Substitutions in a minibinder against a lipocalin-like protein

The target is a lipocalin-like domain-containing protein from Flavobacteriaceae: MKKLIMFCFAVTVLASCGTSKVVKEAKSTFKGAWTLNTITYPGASGDFAVTLFNDTSKACFENSDWFFVANNNEGTYTITNTGCPSGERNFIWTIQEVNETTGNYDFLLKPVNEKGKSETGNTGFRVNLVSLTDTAMTWEQTVSLDGKPFTIRMNFNKK

The starting design is a minibinder of 86 residues: MPNLEDYFNLNDPNKKYTKEEVIEEVRKAAKKFLKEQGKDNILSVTPYVGDDDDGEPYVSATLVEYYDKKTGKIGQFIIFKKIKLK

The predicted pose of the binder on its target:
Amino acid sequence: MKKLIMFCFAVTVLASCGTSKVVKEAKSTFKGAWTLNTITYPGASGDFAVTLFNDTSKACFENSDWFFVANNNEGTYTITNTGCPSGERNFIWTIQEVNETTGNYDFLLKPVNEKGKSETGNTGFRVNLVSLTDTAMTWEQTVSLDGKPFTIRMNFNKK
Amino acid sequence: MPNLEDYFNLNDPNKKYTKEEVIEEVRKAAKKFLKEQGKDNILSVTPYVGDDDDGEPYVSATLVEYYDKKTGKIGQFIIFKKIKLK
């Protein structure tokens, strides 16, 4: 009796299907307008001169307007803060599941011109999509700073 | 400016490739492209697999990571080219 129950436990392995749910929801949840509210440095103290996406500073990116088009994986962000290089930038993007125990997802962003073409030799940026809900999302990018990990956390709110 | 995807042989829209073929062709193209810039330290080539509207697997993007000896930093290319998989 109990030996047959052990064989039936192979069916319960279906719980791993839950990790792909974020990927299947991504286009629906990502689409539309977001604000990049705050950029923080978890686990680090002090002031850091951070340039994001080879564009501009943390201060310029905070409160920037972001828009994602799900059906063709296009998007824009717009810098409006005073004293910043203002204007709209175009990018293409994708979200993909990382195949590991963490359940984390990669978000890939490649800056492009208005015609969807890279002017930077396909330079792009990989960030970790740490969380995604209908109202908020968090991106993290970990880089090397003097041989040690340094994490940049970007906190978005849905408009 | 040359288009990086013109450097590799993955342009047949009717052909399906293995993931290993994608990695190898992208690695070769990236090596040529980086060598023209005096760089040649490819760290990884990562194809990202998605499903199309019919559930067929394809590479949605390929990430190339390299080490830039001049800056001491890791650089990244992203090739947003859809490549059908076997």

The site consists of target strands and a neighbouring loop. The binder's third strand pairs with that loop, backbone to backbone, joining Q76 to target G124 and I78 to target N122. The binder's Y48, I78 and F80 gather around target L108, while on its second strand L63 rests against target R126 and E65 forms a salt bridge with the same arginine.

All structures here, and all verdicts on binding, are computed rather than measured. Each round makes substitutions in the template, meaning the best design so far.

Does L63E/I78L cost any predicted binding to the target? Yes, some is lost, and the template stays. L63 normally lies against target R126, and I78 against target L108, G124 and F125. The variant cannot be placed reliably, so its contacts cannot show which substitution is responsible.

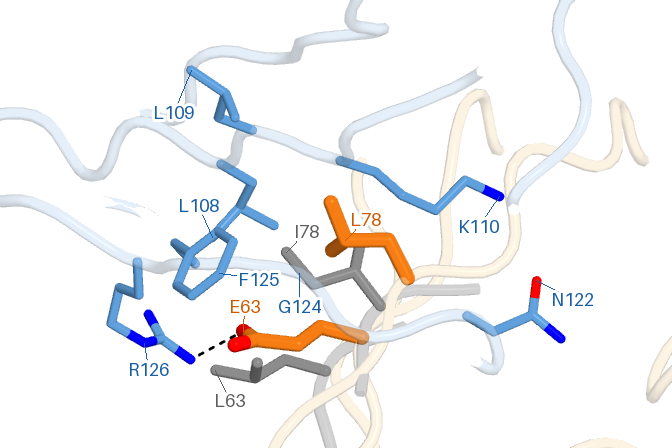
I78L and L63E near target L108, G124 and R126, with old side chains in gray, new ones in orange and target residues in blue. Dashes in these pictures mark polar contacts in a single prediction; the text goes by what most predictions agree on, which may be fewer bonds.

Which is predicted to bind more strongly, L63K/F77W or the template? The template is, and it is kept. Lysine would bring a positive charge toward target R126, and tryptophan would add bulk where F77 meets target N122. Repulsion or crowding is plausible, but the variant has no dependable model to confirm either.

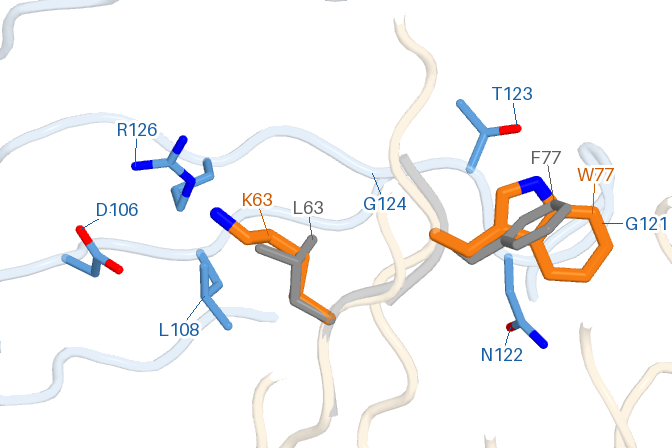
F77W and L63K laid onto the earlier design's pose, near target N122 and R126.

Is predicted binding enhanced by L4Q/F80T? Yes, and this variant becomes the template. In a binder loop, L4 only grazes target N122, whereas Q4 hydrogen-bonds to it and to the backbone of target G121. F80 spreads over target I92, W93, T94, L108 and K110; the smaller T80 keeps I92 and K110 and hydrogen-bonds to the lysine. Elsewhere, Y48, V49 and D51 gain contacts with target T94, Q96 and S20 respectively, while S60 loses its bond to target Q96. Neither substitution can be credited alone.

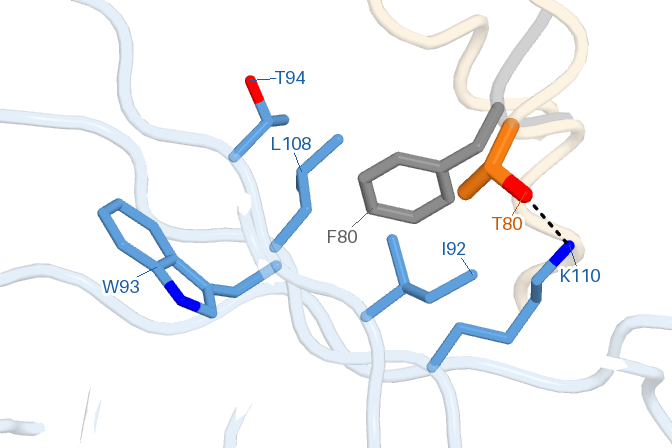
F80T among target I92, W93, T94, L108 and K110.

What happens when the binder carries G50E/S60K? Binding is predicted to improve, and both substitutions are carried forward. On the first strand, G50 has no lasting contact, but E50 reaches target K27 to form a salt bridge. On the second, K60 lies against target N73, replacing the serine's hydrogen bond to target T94. The new charge pair is a likely contributor, though it is not tested separately.

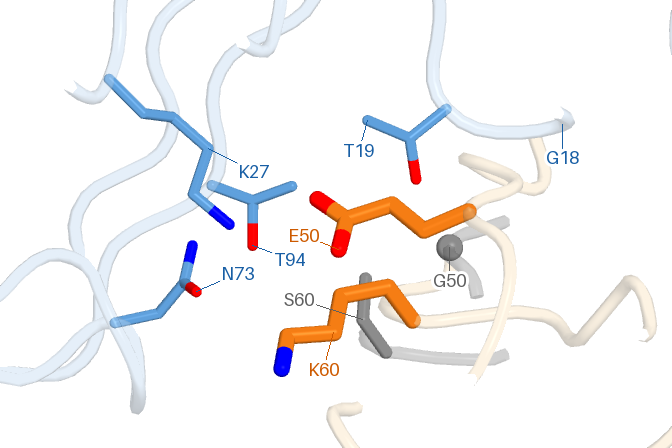
S60K and G50E near target K27, N73 and T94.

Does V49E/I78L come at a cost? Yes, modelled binding falls, and the pair is dropped. V49 skims target G18, and E49 merely skims target Q96. L78 keeps the backbone bonds to target K110 and N122, but trades contact with target G124 for L109, and the binder shifts on the site. Isoleucine, branched close to the backbone, may suit this strand better, although V49E could also contribute.

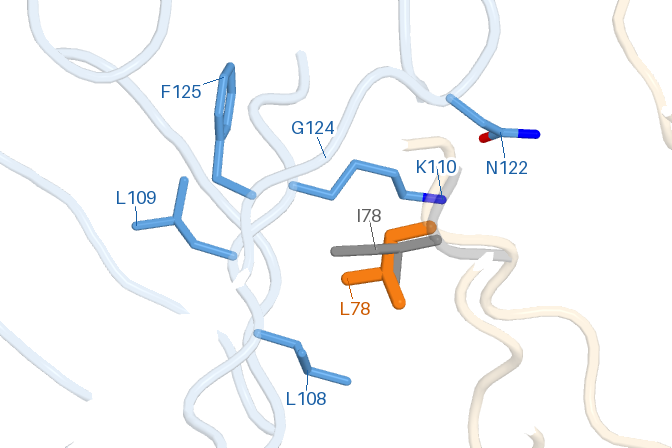
I78L beside target L108, L109, K110 and G124.

How does L63F/I79E rank against the template? The template is expected to bind more strongly and remains. F63 keeps the leucine's contacts with target L108 and R126 and adds target F125, while position 79 hardly reaches target N122 in either form. The binder's N3 and Q4 lose contacts with target G121, so a local gain may be outweighed by disturbance elsewhere.

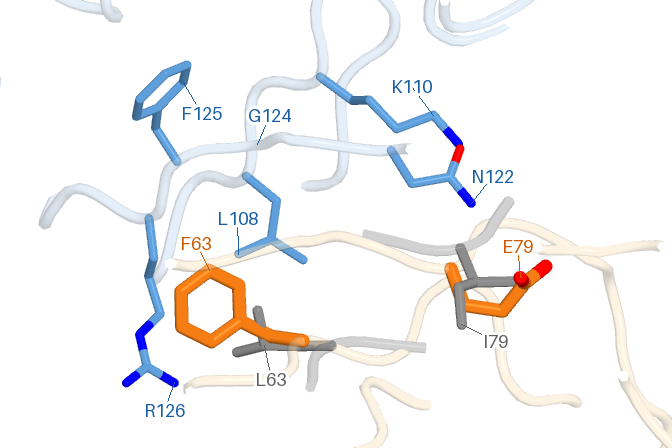
L63F and I79E near target L108, N122, F125 and R126.

Does D51S/F77L enhance binding? No, the prediction is essentially unaltered, and the template stands. S51 retains the backbone hydrogen bond to target T19 but gives up the aspartate's contacts with target C17 and G18. L77 sits against target N122 as the phenylalanine does, suggesting that an aromatic ring is dispensable there.

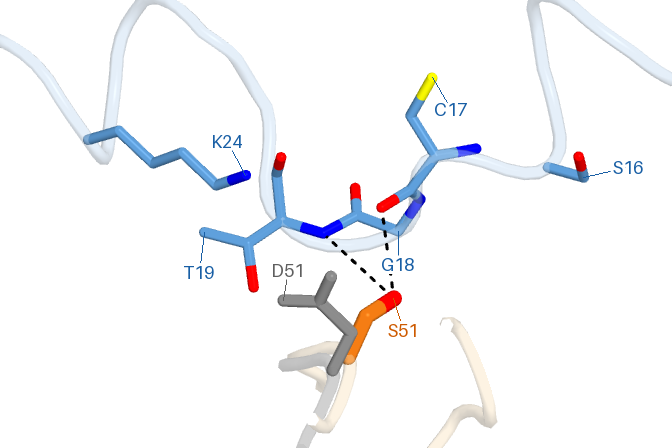
D51S beside target C17, G18 and T19.

What becomes of binding with D51E/I79P? It is expected to stay level, so the template is unchanged. The longer E51 leaves target C17, G18 and T19 for a hydrogen bond to target S20 and a salt bridge with target K24. P79, like the isoleucine, makes only glancing contact. In this pairing, a new salt bridge brings no net gain.

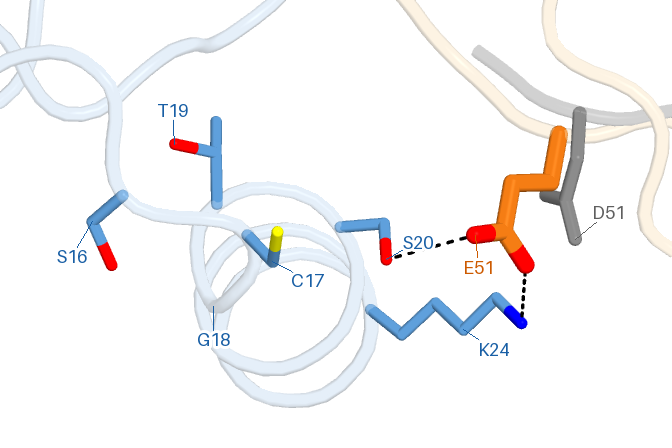
D51E near target G18, T19, S20 and K24.

Is any binding lost with N3L/I78D? Yes, the predicted loss is large, and the variant is set aside. N3 lies against target G121 and N122, and I78 nestles among target L108, K110 and G124. No trustworthy arrangement emerges for the variant. Burying a charged aspartate beside target L108 is probably costly, though N3L may share the blame.

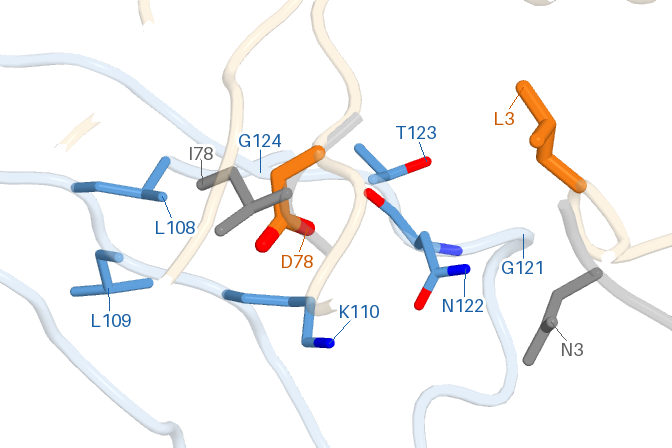
I78D and N3L near target L108, K110, G121 and N122.

Which should bind more strongly, L63I/E65Y or the template? The template, by a wide computed margin. Tyrosine cannot reproduce the salt bridge from E65 to target R126, and isoleucine reshapes the side chain that meets target L108 and R126. Disturbing both partners of the arginine may explain the loss, but the variant's placement is uncertain.

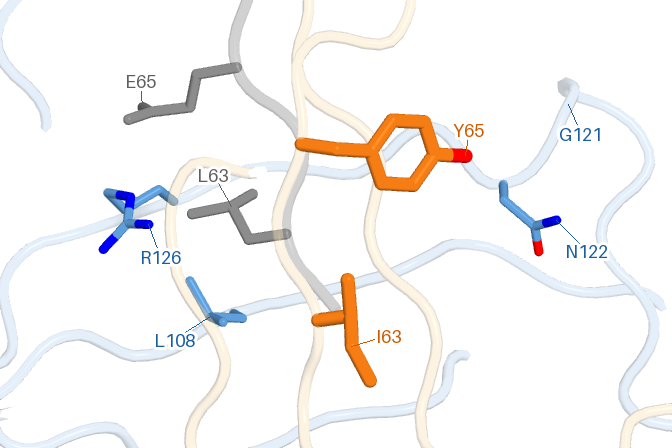
L63I and E65Y beside target L108 and R126.

Is binding enhanced by E65Q/I78G? No, it is predicted to be greatly diminished, and the template holds. Glutamine removes the charge that pairs with target R126, while glycine removes the side chain covering target L108 and probably loosens the strand. Either could matter, and the variant finds no convincing position on the target.

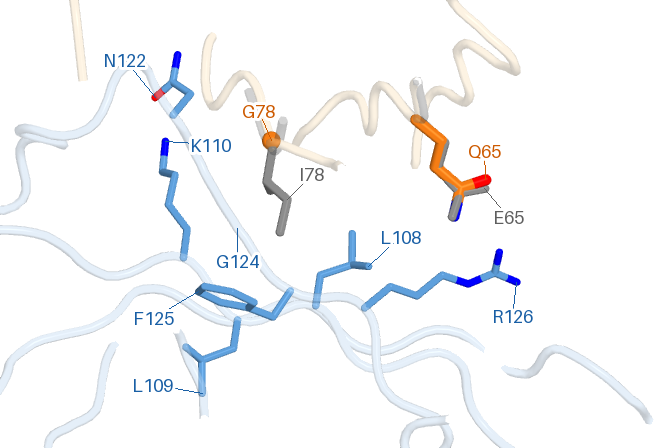
I78G and E65Q laid onto the earlier design's pose, near target L108, K110 and R126.

What happens to binding with E5Y/Q76E? It is predicted to deteriorate, and neither substitution is kept. E5 brushes target N122, and Y5 stays similarly peripheral. E76 preserves the backbone pairing with target G124 and hydrogen-bonds to the backbone of target R126, a residue the glutamine leans on. N3 loses touch with target G121, but the contacts do not clearly explain the decline.

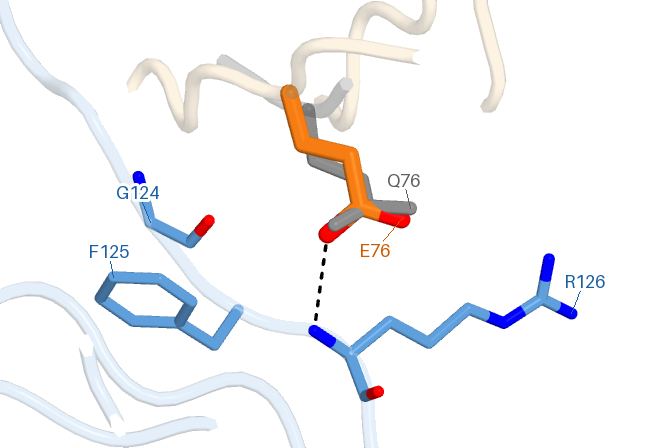
Q76E beside target G124, F125 and R126.

Does D51E/Q76L cost anything? No, computed binding holds, though without a gain the template stays. E51 again moves to target S20. L76 keeps the backbone bond to target G124 and lies along target G124, F125 and R126. Backbone pairing needs no particular side chain, which may be why leucine can stand in, although that bond also survives in the less successful variant with glutamate.

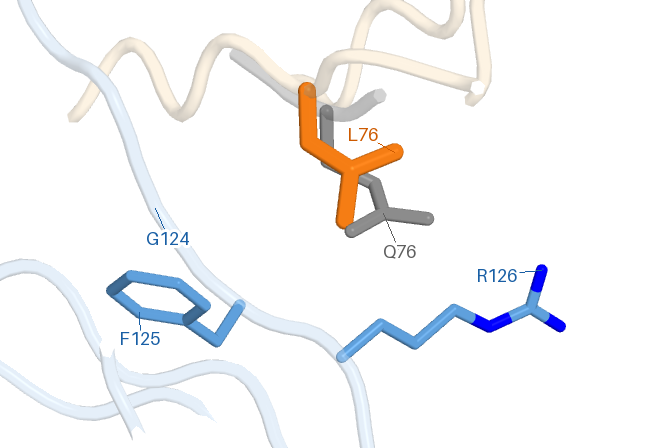
Q76L beside target G124, F125 and R126.

Where does D51H/I78Y rank against the template? Far below it in predicted binding, so the pair is discarded. Histidine replaces the aspartate near target G18 and T19, and tyrosine puts a large ring where I78 fits between target L108, K110 and G124. The new contacts cannot be established. Since position 51 accepts serine and glutamate in other rounds, suspicion falls mainly on the tyrosine.

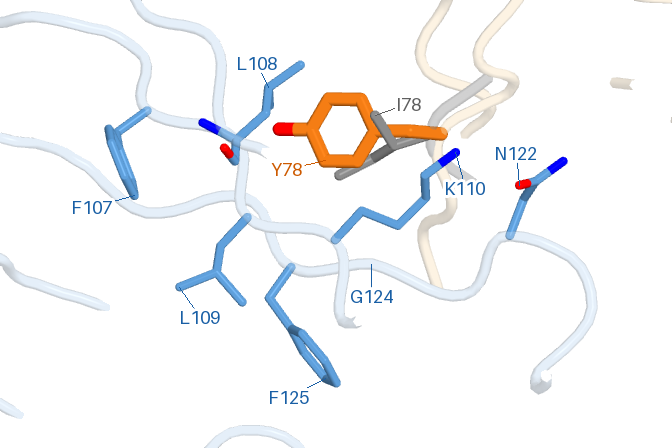
I78Y laid onto the earlier design's pose, near target L108, K110 and G124.

Does I78W/K86M enhance binding? No, modelled binding drops sharply, and the template is retained. K86, at the binder's end, has no persistent target contact, which makes position 78 the likelier cause. The variant cannot be positioned with confidence, but tryptophan is plausibly too large for the space beside target L108, however hydrophobic it is.

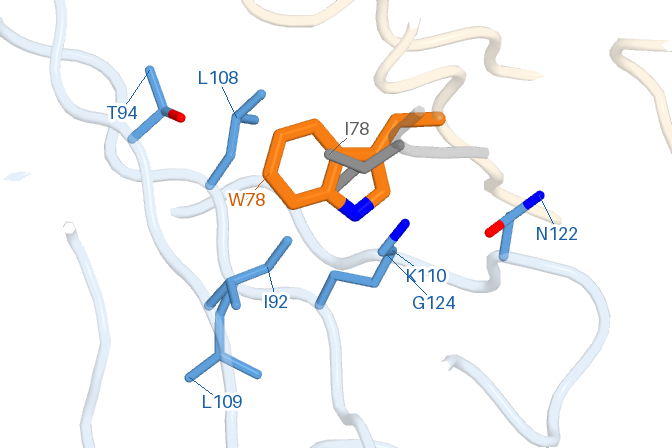
I78W near target L108, K110, N122 and G124.

What happens when the binder carries Q4L/F77L? Binding is expected to improve, and this variant becomes the template. The restored L4 rests on target N122, giving up the glutamine's hydrogen bonds to target G121 and N122. L77 only skirts target G121, N122 and T123, where the phenylalanine presses on N122. Nearby, N3 gains a hydrogen bond to the backbone of target S118, and E5 meets target N122 and forms a salt bridge with target K110. Together, the substitutions may let the binder's opening loop settle more favorably.

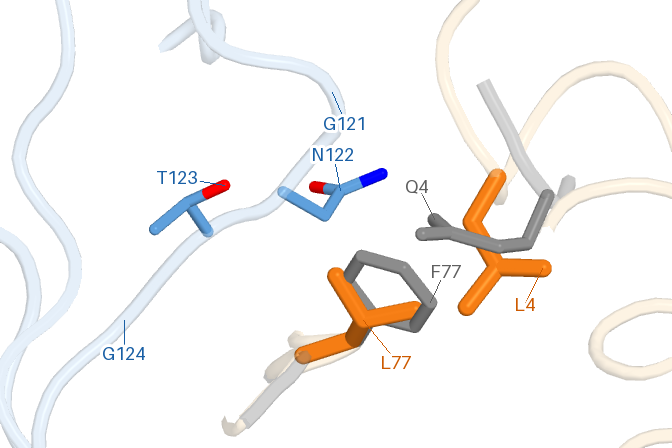
F77L and Q4L beside target G121, N122, T123 and G124.

Is there a cost to L63S/L77R? Yes, predicted binding weakens, and the template stays. R77 adds hydrogen bonds to target T123 and the backbone of target T120 and G121. However, the small S63 scarcely reaches target L108 and R126, and the binder's N3, L4 and E5 lose contacts with the target loop. The added bonds apparently fail to repay those losses.

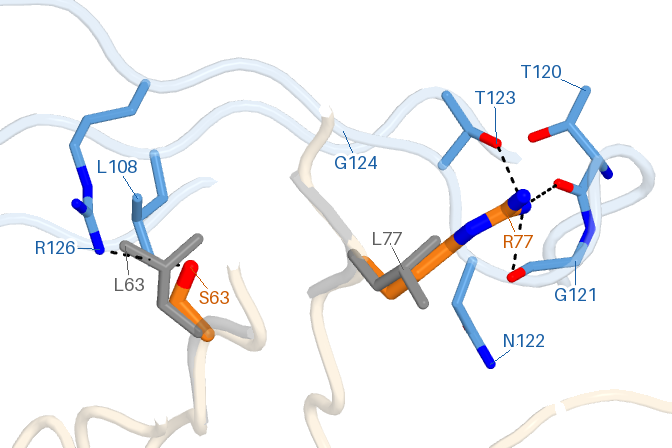
L77R and L63S near target L108, T120, G121, T123 and R126.

The best design overall comes from the Q4L/F77L round. It differs from the start by G50E/S60K/F77L/F80T and ranks far above it in predicted binding, with a confidently modelled interface.

Its sequence is: MPNLEDYFNLNDPNKKYTKEEVIEEVRKAAKKFLKEQGKDNILSVTPYVEDDDDGEPYVKATLVEYYDKKTGKIGQLIITKKIKLK

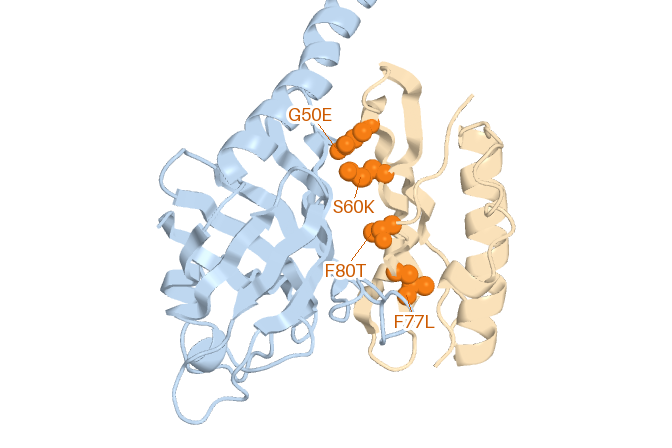
The final complex, with the target in pale blue, the binder in pale orange and side chains that differ from the start as orange spheres.

What does this target want from a binder? The predictions favor a strand that pairs its backbone with target N122 and G124, supported by closely fitting hydrophobic side chains: isoleucine at 78 against target L108 and K110, and leucine at 63 against target L108 and R126. Glutamate at 65 supplies the arginine's opposite charge. Every variant that alters one of these three positions fares worse, though always with a second substitution present. The binder's Y48 covers target T94, Q96, D106 and L108, but is never varied.

Around that core, the favored combination has glutamate at 50 for target K27, lysine at 60 by target N73, a small hydrogen-bonding threonine at 80 for target K110, and leucines at 4 and 77 beside the target loop, with E5 also reaching target K110. Position 51 appears tolerant, and 76 accepts glutamine or leucine. The predictions argue against charge, aromatic bulk, glycine or altered branching at 78, against reshaping 63 or making it polar, and against removing the negative charge at 65.